# A nanobody against a bacterial URI-domain protein

The target is a putative bacterial endonuclease containing a URI domain.

Target sequence: MWYVYILRSVDFPDQEYTGSTADLKQRFAAHNAGKSTHTAKFAPWDLLWYCAFPDKHKALEFETYLKSHSGRAFASKRLVQPKLDPGSPASRQIDSE

The site combines a helical face, an adjoining strand and nearby loops, with hydrophobic side chains lying beside charged ones. The binder is a nanobody (VHH).

Starting sequence: EVQLVESGGGVVQPGGSLRLSCAASGFTFSDYVMYWYRQAAGIERELIAAISFDGSTRYVDSVKGRFTISRDNSENTMYLQMNSLRAEDTGLYYCATRNVRKIFGSRLYWGQGTLVTVSS

The predicted pose of the binder on its target:
């Protein structure tokens, strides 16, 4: 199985990351440990959504789509919950239980 | 239930050192990523250091070379060694943790904070 996923930073809710992996649990742990250069700056991360493909090429094609303008619009409408206002300190989940 | 208790805060002169501790209970310590955050007055708290269950570490640029995060899994305790302290390091220091085995519904757990004051 090959997984496509969307993350949102806990501390910076305007920061989202889309990726693909063969091992979602290991990859999620790596992002939250700051082991990935691209995502370490905005750790920790929440997993907002994922899907699985038997075919690797289909997963990579879908990742590419989700990173496009139309793919981001699709994801915002159909896959993930609306994010809080990006500039607001009160929108940070760190302060809520 | 997860519980985190910080200690080791205090008043220190610029250039001095402190060692913070975070005692953890209520979970398998080795399955969690541990974090240190700090919060200065009037500012949102910020992540400053992280340590993974395999011992690998990350730091923000403002503390690199001065602060060292470590963990002792046998004592369920995380530490932050703070050297070469500056006035801008003054604030509340929180430990936090997250279960990285739970990919949905996981949340950060927080301690109560320990105060660090750097002043002459």
């Amino acid at each position: 199985m090959w997984y496509v996923y969307i993350l949102r930073s806990v501390d910076f809710p305007d920061q989202e990351y889309t990726g693909s992996t063969a091992d979602l649990k290991q990859r999620f742990a790596a992002h939250n440990a700051g082991k990935s250069t691209h995502t370490a700056k905005f750790a920790p991360w929440d997993l907002l959504w994922y899907c699985a493909f038997p075919d690797k090429h289909k997963a990579l094609e879908f990742e590419t789509y989700l990173k496009s303008h139309s793919g981001r619009a699709f994801a915002s409408k159909r896959l993930v919950q609306p994010k809080l206002d990006p500039g607001s300190p009160a929108s940070r989940q760190i302060d809520s239980e | 239930e997860v519980q985190l208790v910080e200690s080791g805060g205090g008043v220190v002169q610029p250039g001095g050192s402190l060692r913070l501790s975070c005692a953890a209970s209520g979970f398998t310590f080795s399955d969690y990523v541990m974090y240190w955050y700090r919060q200065a007055a009037g500012i949102e708290r910020e992540l400053i250091a992280a340590i993974s269950f395999d011992g690998s570490t990350r730091y923000v640029d403002s503390v690199k070379g001065r602060f060292t995060i470590s963990r002792d899994n046998s004592e369920n305790t995380m530490y932050l060694q703070m050297n070469s302290l500056r006035a801008e390091d003054t604030g509340l220091y929180y430990c936090a943790t997250r279960n990285v085995r739970k990919i949905f519904g996981s949340r950060l757990y927080w301690g109560q904070g320990t105060l660090v004051t750097v002043s002459s």

Numbering runs sequentially along each chain, without an antibody scheme. All structures and outcomes here are computed predictions, untested by experiment. Each variant is built on, and compared with, the best design so far, called the baseline.

## Ser56→Asn, Arg98→Leu, Ile103→Thr and Phe104→Trp

Carrying these edits in CDR2 and CDR3, the nanobody is predicted to bind more weakly than the baseline. Arg98 forms a salt bridge with target Asp46, which leucine cannot make, and Ile103 fills a hydrophobic patch that may suit threonine poorly. The variant cannot be placed reliably, and no single edit can be blamed.

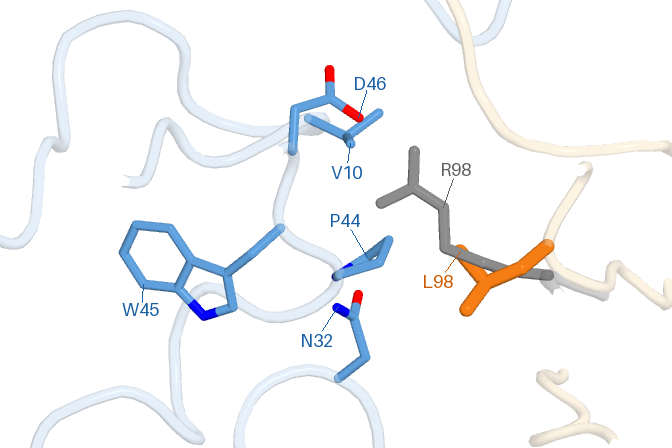
Arg98→Leu, overlaid on the earlier pose near target Asn32, Trp45 and Asp46, with the old side chain gray, the new orange and the target's residues blue. Throughout, dashed lines are the polar contacts of just the one model drawn; a bond that most other predictions lack is treated as absent in the text.

## Val33→Trp

Against the baseline, Val33→Trp is predicted to give a poorer binder. Val33, in CDR1, rests on Ala33 of the target helix. No dependable pose emerges with tryptophan, perhaps because its indole is too bulky there.

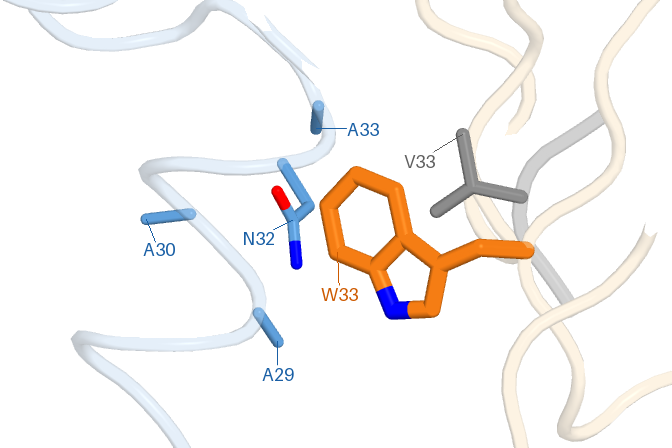
Val33→Trp beside target Ala29, Asn32 and Ala33.

## Val33→Ile

Set against the baseline, the Val33→Ile variant is about equal in computed binding. Isoleucine reaches target Asn32 as well as Ala33, while binder Arg107 loses its salt bridge to target Glu97. An extra carbon seems tolerated without benefit, and valine stays.

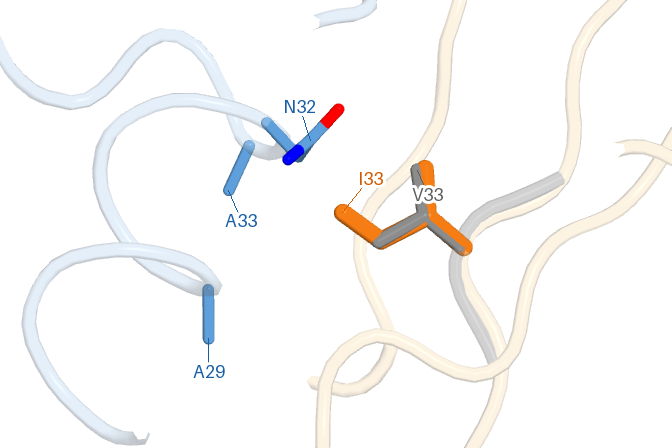
Val33→Ile near target Asn32 and Ala33, with the old binder overlaid on the new pose.

## Asp54→Gln

The model indicates that Asp54→Gln weakens the interface. Asp54, in CDR2, forms a salt bridge with target Lys35. The variant's placement is uncertain, but loss of the negative charge is a plausible cause.

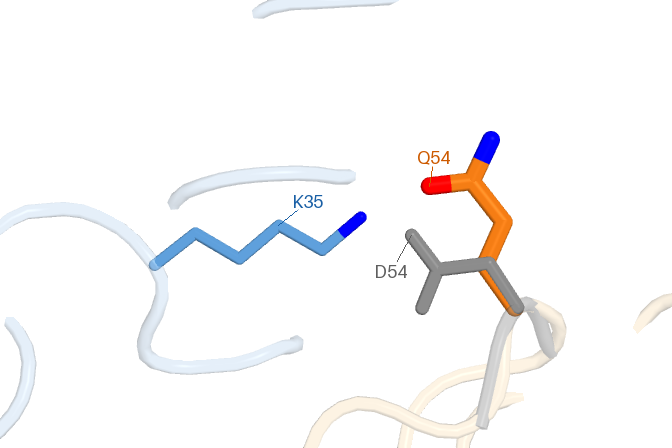
Asp54→Gln near target Lys35, overlaid on the earlier pose.

## Ser52→Val

Given Ser52→Val, the nanobody is expected to bind much as before. This CDR2 serine only grazes target Ala33 and Lys35. Valine settles against Ala33, but binder Val33 loses that contact and binder Arg107 loses its salt bridge. The changes may cancel, and serine stays.

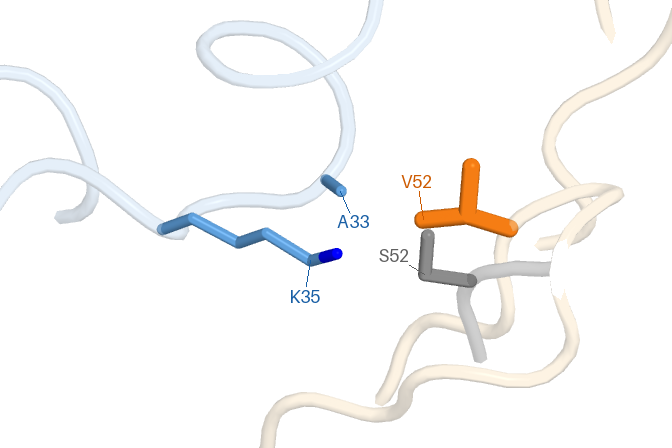
Ser52→Val beside target Ala33 and Lys35.

## Tyr35→Leu

The edit Tyr35→Leu is made in CDR1, and the predicted result is impaired binding. Tyrosine hydrogen-bonds to the backbone of target Asn32 and lies against Pro44. Leucine has neither hydroxyl nor ring, which may explain why no convincing pose emerges.

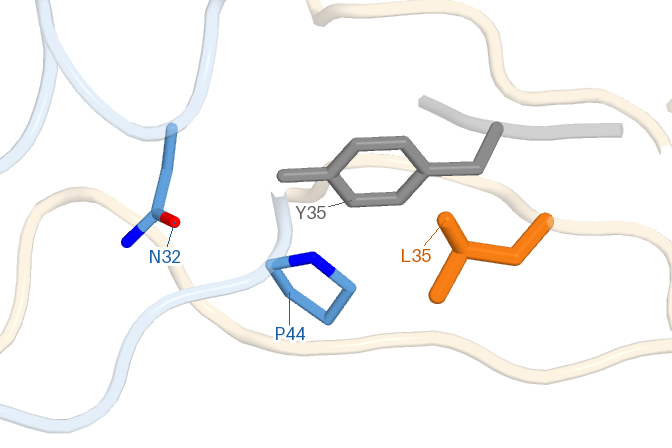
Tyr35→Leu beside target Asn32 and Pro44.

## Arg98→Lys

Carrying Arg98→Lys, the nanobody is predicted to be a stronger binder, and it becomes the baseline. Lysine keeps the salt bridge to target Asp46 and the hydrogen bond to the Trp45 backbone, while a hydrogen bond to Asn32 gives way to packing. Binder Val100 gains contact with target Asn32, and binder Leu108 leaves target Val10. The slimmer cation may fit this spot more easily.

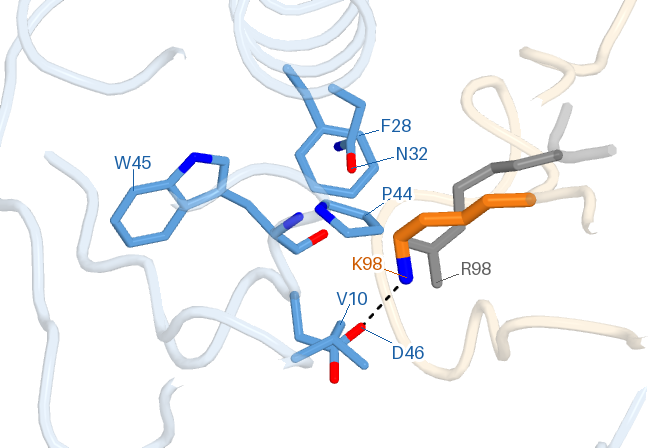
Arg98→Lys among target Asn32, Trp45 and Asp46.

## Lys102→Tyr, Ile103→Tyr, Phe104→Ile and Gly105→Gln

Against the new baseline, these CDR3 edits are predicted to leave a poorer binder. Lys102 and Gly105 make little or no contact, but Ile103 nestles among target Leu24, Lys25, Phe28 and Leu47, and Phe104 covers target Leu47, Trp49 and Tyr50. Reshaping this pair may spoil the fit, though the edits are confounded and the new pose is unresolved.

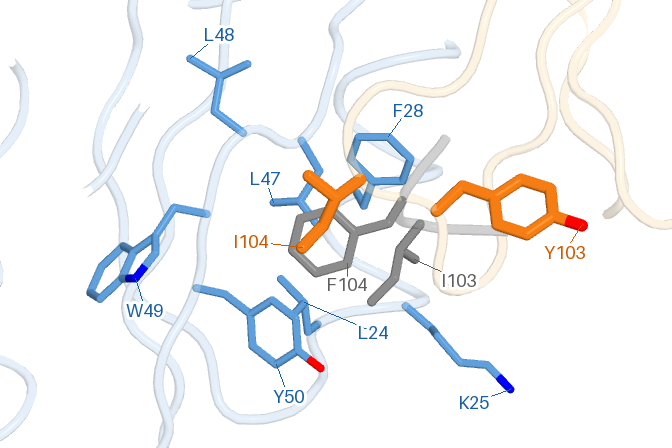
Phe104→Ile and Ile103→Tyr near target Phe28, Leu47 and Tyr50.

## Lys98→Gln

Set against the baseline, the Lys98→Gln variant is far inferior in predicted binding. Glutamine can form hydrogen bonds but cannot replace the ion pair with target Asp46, and the complex is no longer well defined. Positive charge appears central here.

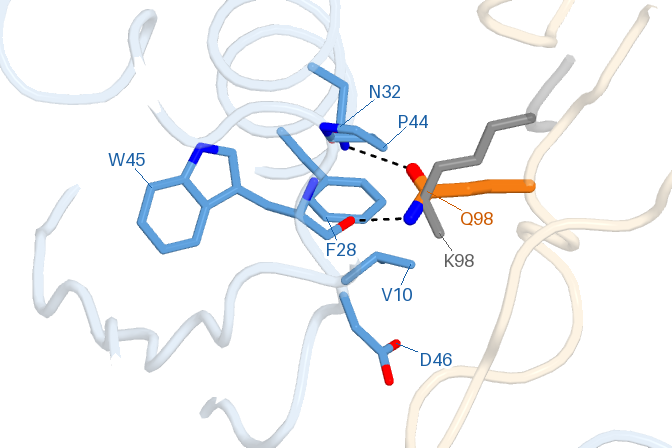
Lys98→Gln among target Asn32, Trp45 and Asp46.

## Ile103→Leu

In the model, Ile103→Leu strengthens the interface, and it is carried forward. Both isomers touch target Leu24, Lys25, Phe28 and Leu47, so the contacts do not explain the gain. Moving the branch away from the backbone may allow a more relaxed fit.

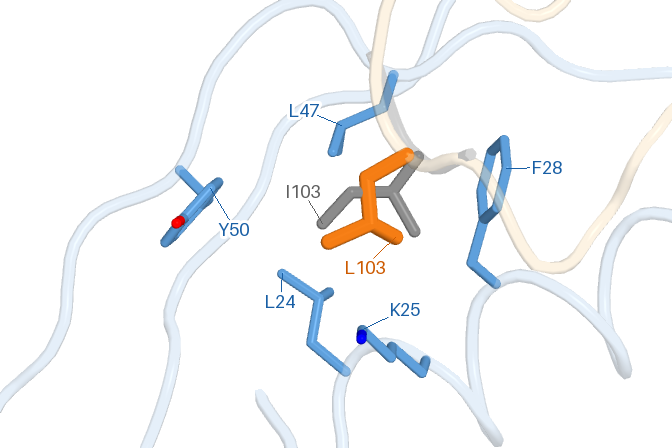
Ile103→Leu among target Leu24, Lys25, Phe28 and Leu47.

## Tyr35→Arg

Given Tyr35→Arg, the nanobody is expected to bind far worse. Arginine still touches target Pro44 and gains a salt bridge to Asp11, but loses the hydrogen bond to the Asn32 backbone. The pose shifts, and binder Lys98, Val100 and Phe104 lose packing against target Asn32, Ala29 and Trp49, respectively. The new ion pair apparently cannot repay this disruption.

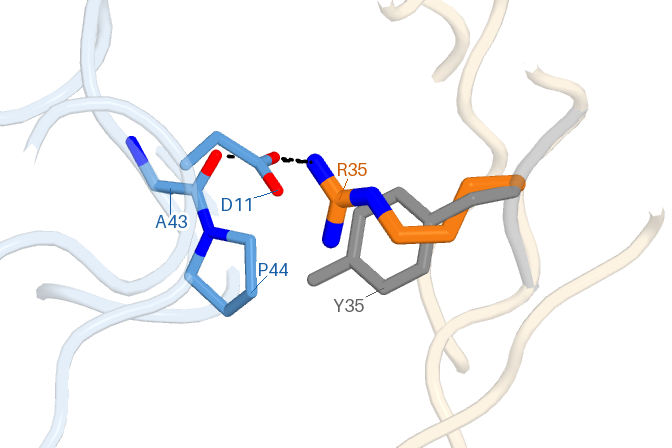
Tyr35→Arg near target Asp11 and Pro44, with the old binder overlaid on the new pose.

## Phe104→Ile

Phe104→Ile is now made alone, and modelled binding suffers. Isoleucine retains target Leu47 and Tyr50 but misses Trp49, suggesting that it takes the broader aromatic ring to span this strand.

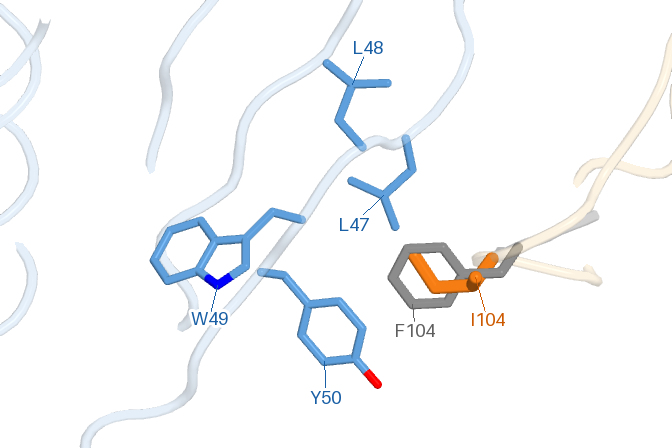
Phe104→Ile beside target Leu47, Trp49 and Tyr50.

## Ser52→Gly, Phe53→Leu, Arg58→Asn and Arg101→Glu

Carrying these edits, the nanobody is predicted to bind more strongly, and all four enter the baseline. In CDR2, position 52 still just brushes target Ala33, Leu53 gives up phenylalanine's contact with target Ala29, and Asn58 keeps arginine's contact with target Gly34. In CDR3, Arg101 has no regular partner, whereas Glu101 lightly touches target Lys25.

The clearer gains lie elsewhere: binder Val33 now meets target Asn32, binder Tyr35 adds a hydrogen bond to that residue, and binder Ser56 meets target Lys35. Smaller side chains may let their neighbors approach, and less positive charge may suit the target's lysines, but no edit can be credited alone.

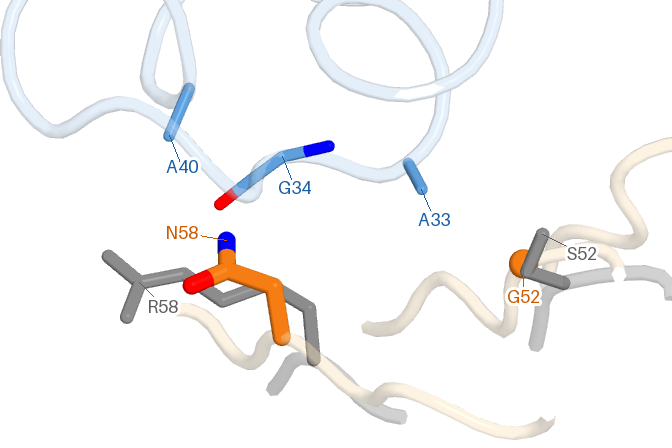
Arg58→Asn and Ser52→Gly near target Ala33, Gly34 and Ala40.

## Leu108→Met

Against this baseline, Leu108→Met is predicted to leave binding essentially unchanged. Either side chain at this CDR3 position rests on target Pro44, consistent with their similar size and hydrophobicity. Leucine stays.

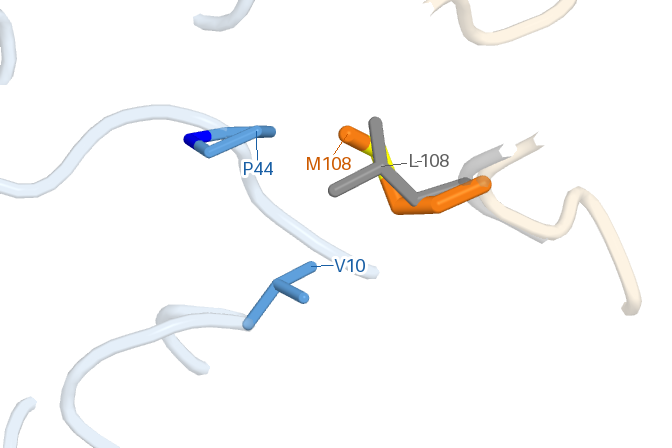
Leu108→Met beside target Val10 and Pro44.

## Phe104→Pro

Compared with the baseline, the Phe104→Pro variant has far inferior computed binding. Packing against target Leu47, Trp49 and Tyr50 disappears, and proline may also distort the loop. A new salt bridge from binder Arg107 to target Asp95 does not make up the loss.

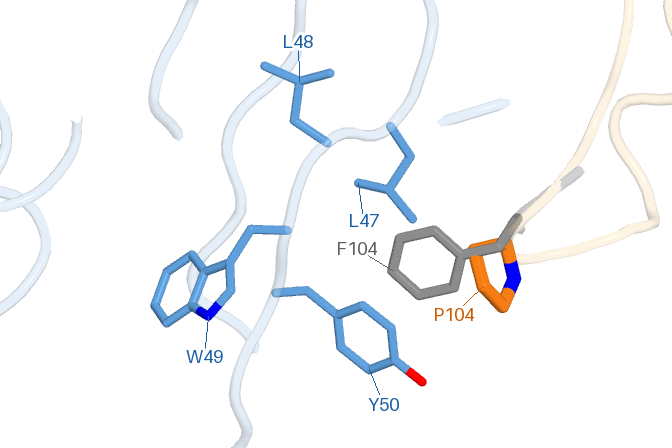
Phe104→Pro near target Leu47, Trp49 and Tyr50.

## Leu103→Trp

The model finds that Leu103→Trp weakens the interface. Tryptophan keeps all of leucine's partners and adds target Tyr50, so the contacts do not account for the decline. The large, rigid ring may crowd the patch.

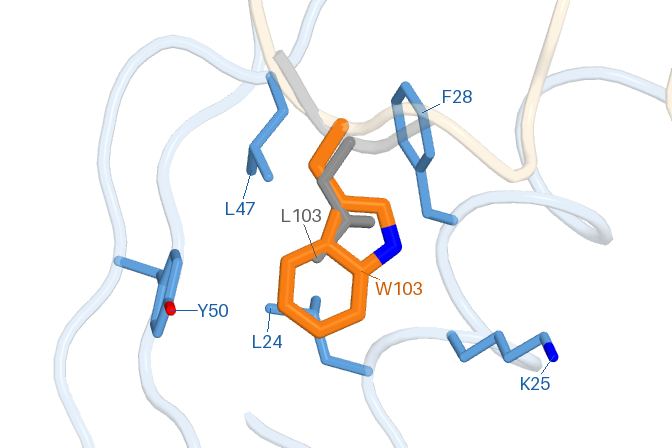
Leu103→Trp among target Leu24, Phe28, Leu47 and Tyr50.

## Val100→Glu, Glu101→Ala, Leu103→Phe and Leu108→Tyr

Given these CDR3 edits, the nanobody is expected to bind far worse. Glutamate puts a charge where Val100 lies against target Ala29 and Asn32, alanine removes the charge near target Lys25, and larger rings replace the leucines by target Phe28 and Pro44. Any of these could contribute, and there is no trustworthy pose to distinguish them.

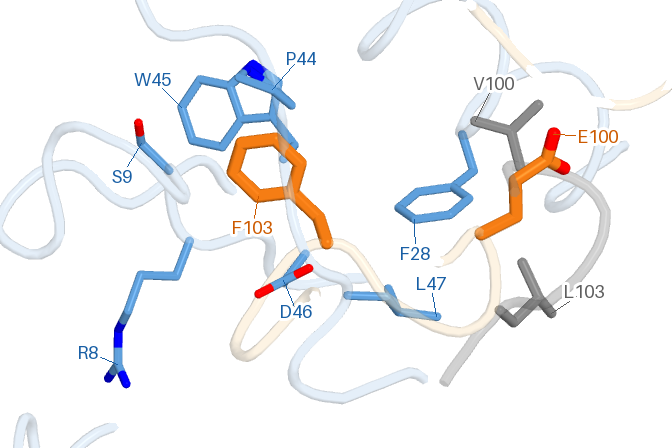
Leu103→Phe and Val100→Glu, overlaid on the earlier pose, with target Phe28, Trp45, Asp46 and Leu47.

## The resulting design

The best design carries Ser52→Gly, Phe53→Leu, Arg58→Asn, Arg98→Lys, Arg101→Glu and Ile103→Leu. It is predicted to bind far better than the starting nanobody, with a confidently modelled interface.

Final sequence: EVQLVESGGGVVQPGGSLRLSCAASGFTFSDYVMYWYRQAAGIERELIAAIGLDGSTNYVDSVKGRFTISRDNSENTMYLQMNSLRAEDTGLYYCATKNVEKLFGSRLYWGQGTLVTVSS

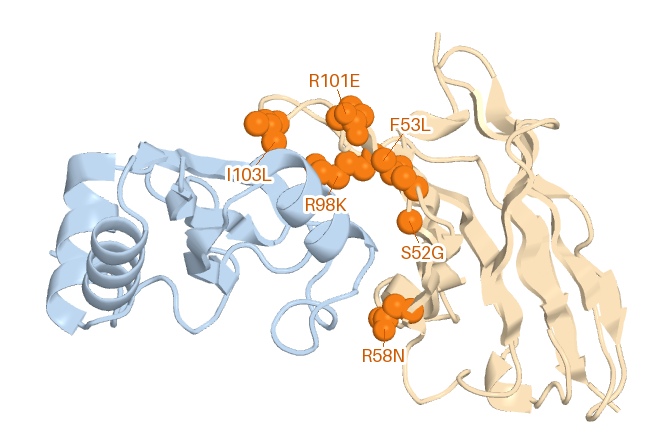
The final complex, with the target pale blue, the binder pale orange and side chains that differ from the start as orange spheres.

## What the target asks of a binder

The predictions favor polar anchors beside closely fitted hydrophobic groups. The binder's anchors are a cation at 98, preferably lysine, for target Asp46; tyrosine at 35 for target Asn32 and Pro44; and aspartate at 54 for target Lys35. For packing, they favor leucine at 103 against target Leu24, Lys25, Phe28 and Leu47, and phenylalanine at 104 across target Leu47, Trp49 and Tyr50.

Conservative hydrophobic swaps at binder positions 33 and 108 appear tolerated, while the smaller CDR2 residues and Glu101 are supported only as a set. The predictions argue against neutralizing 54 or 98, replacing the rings at 35 or 104 with non-aromatic side chains, and placing tryptophan at 33 or 103.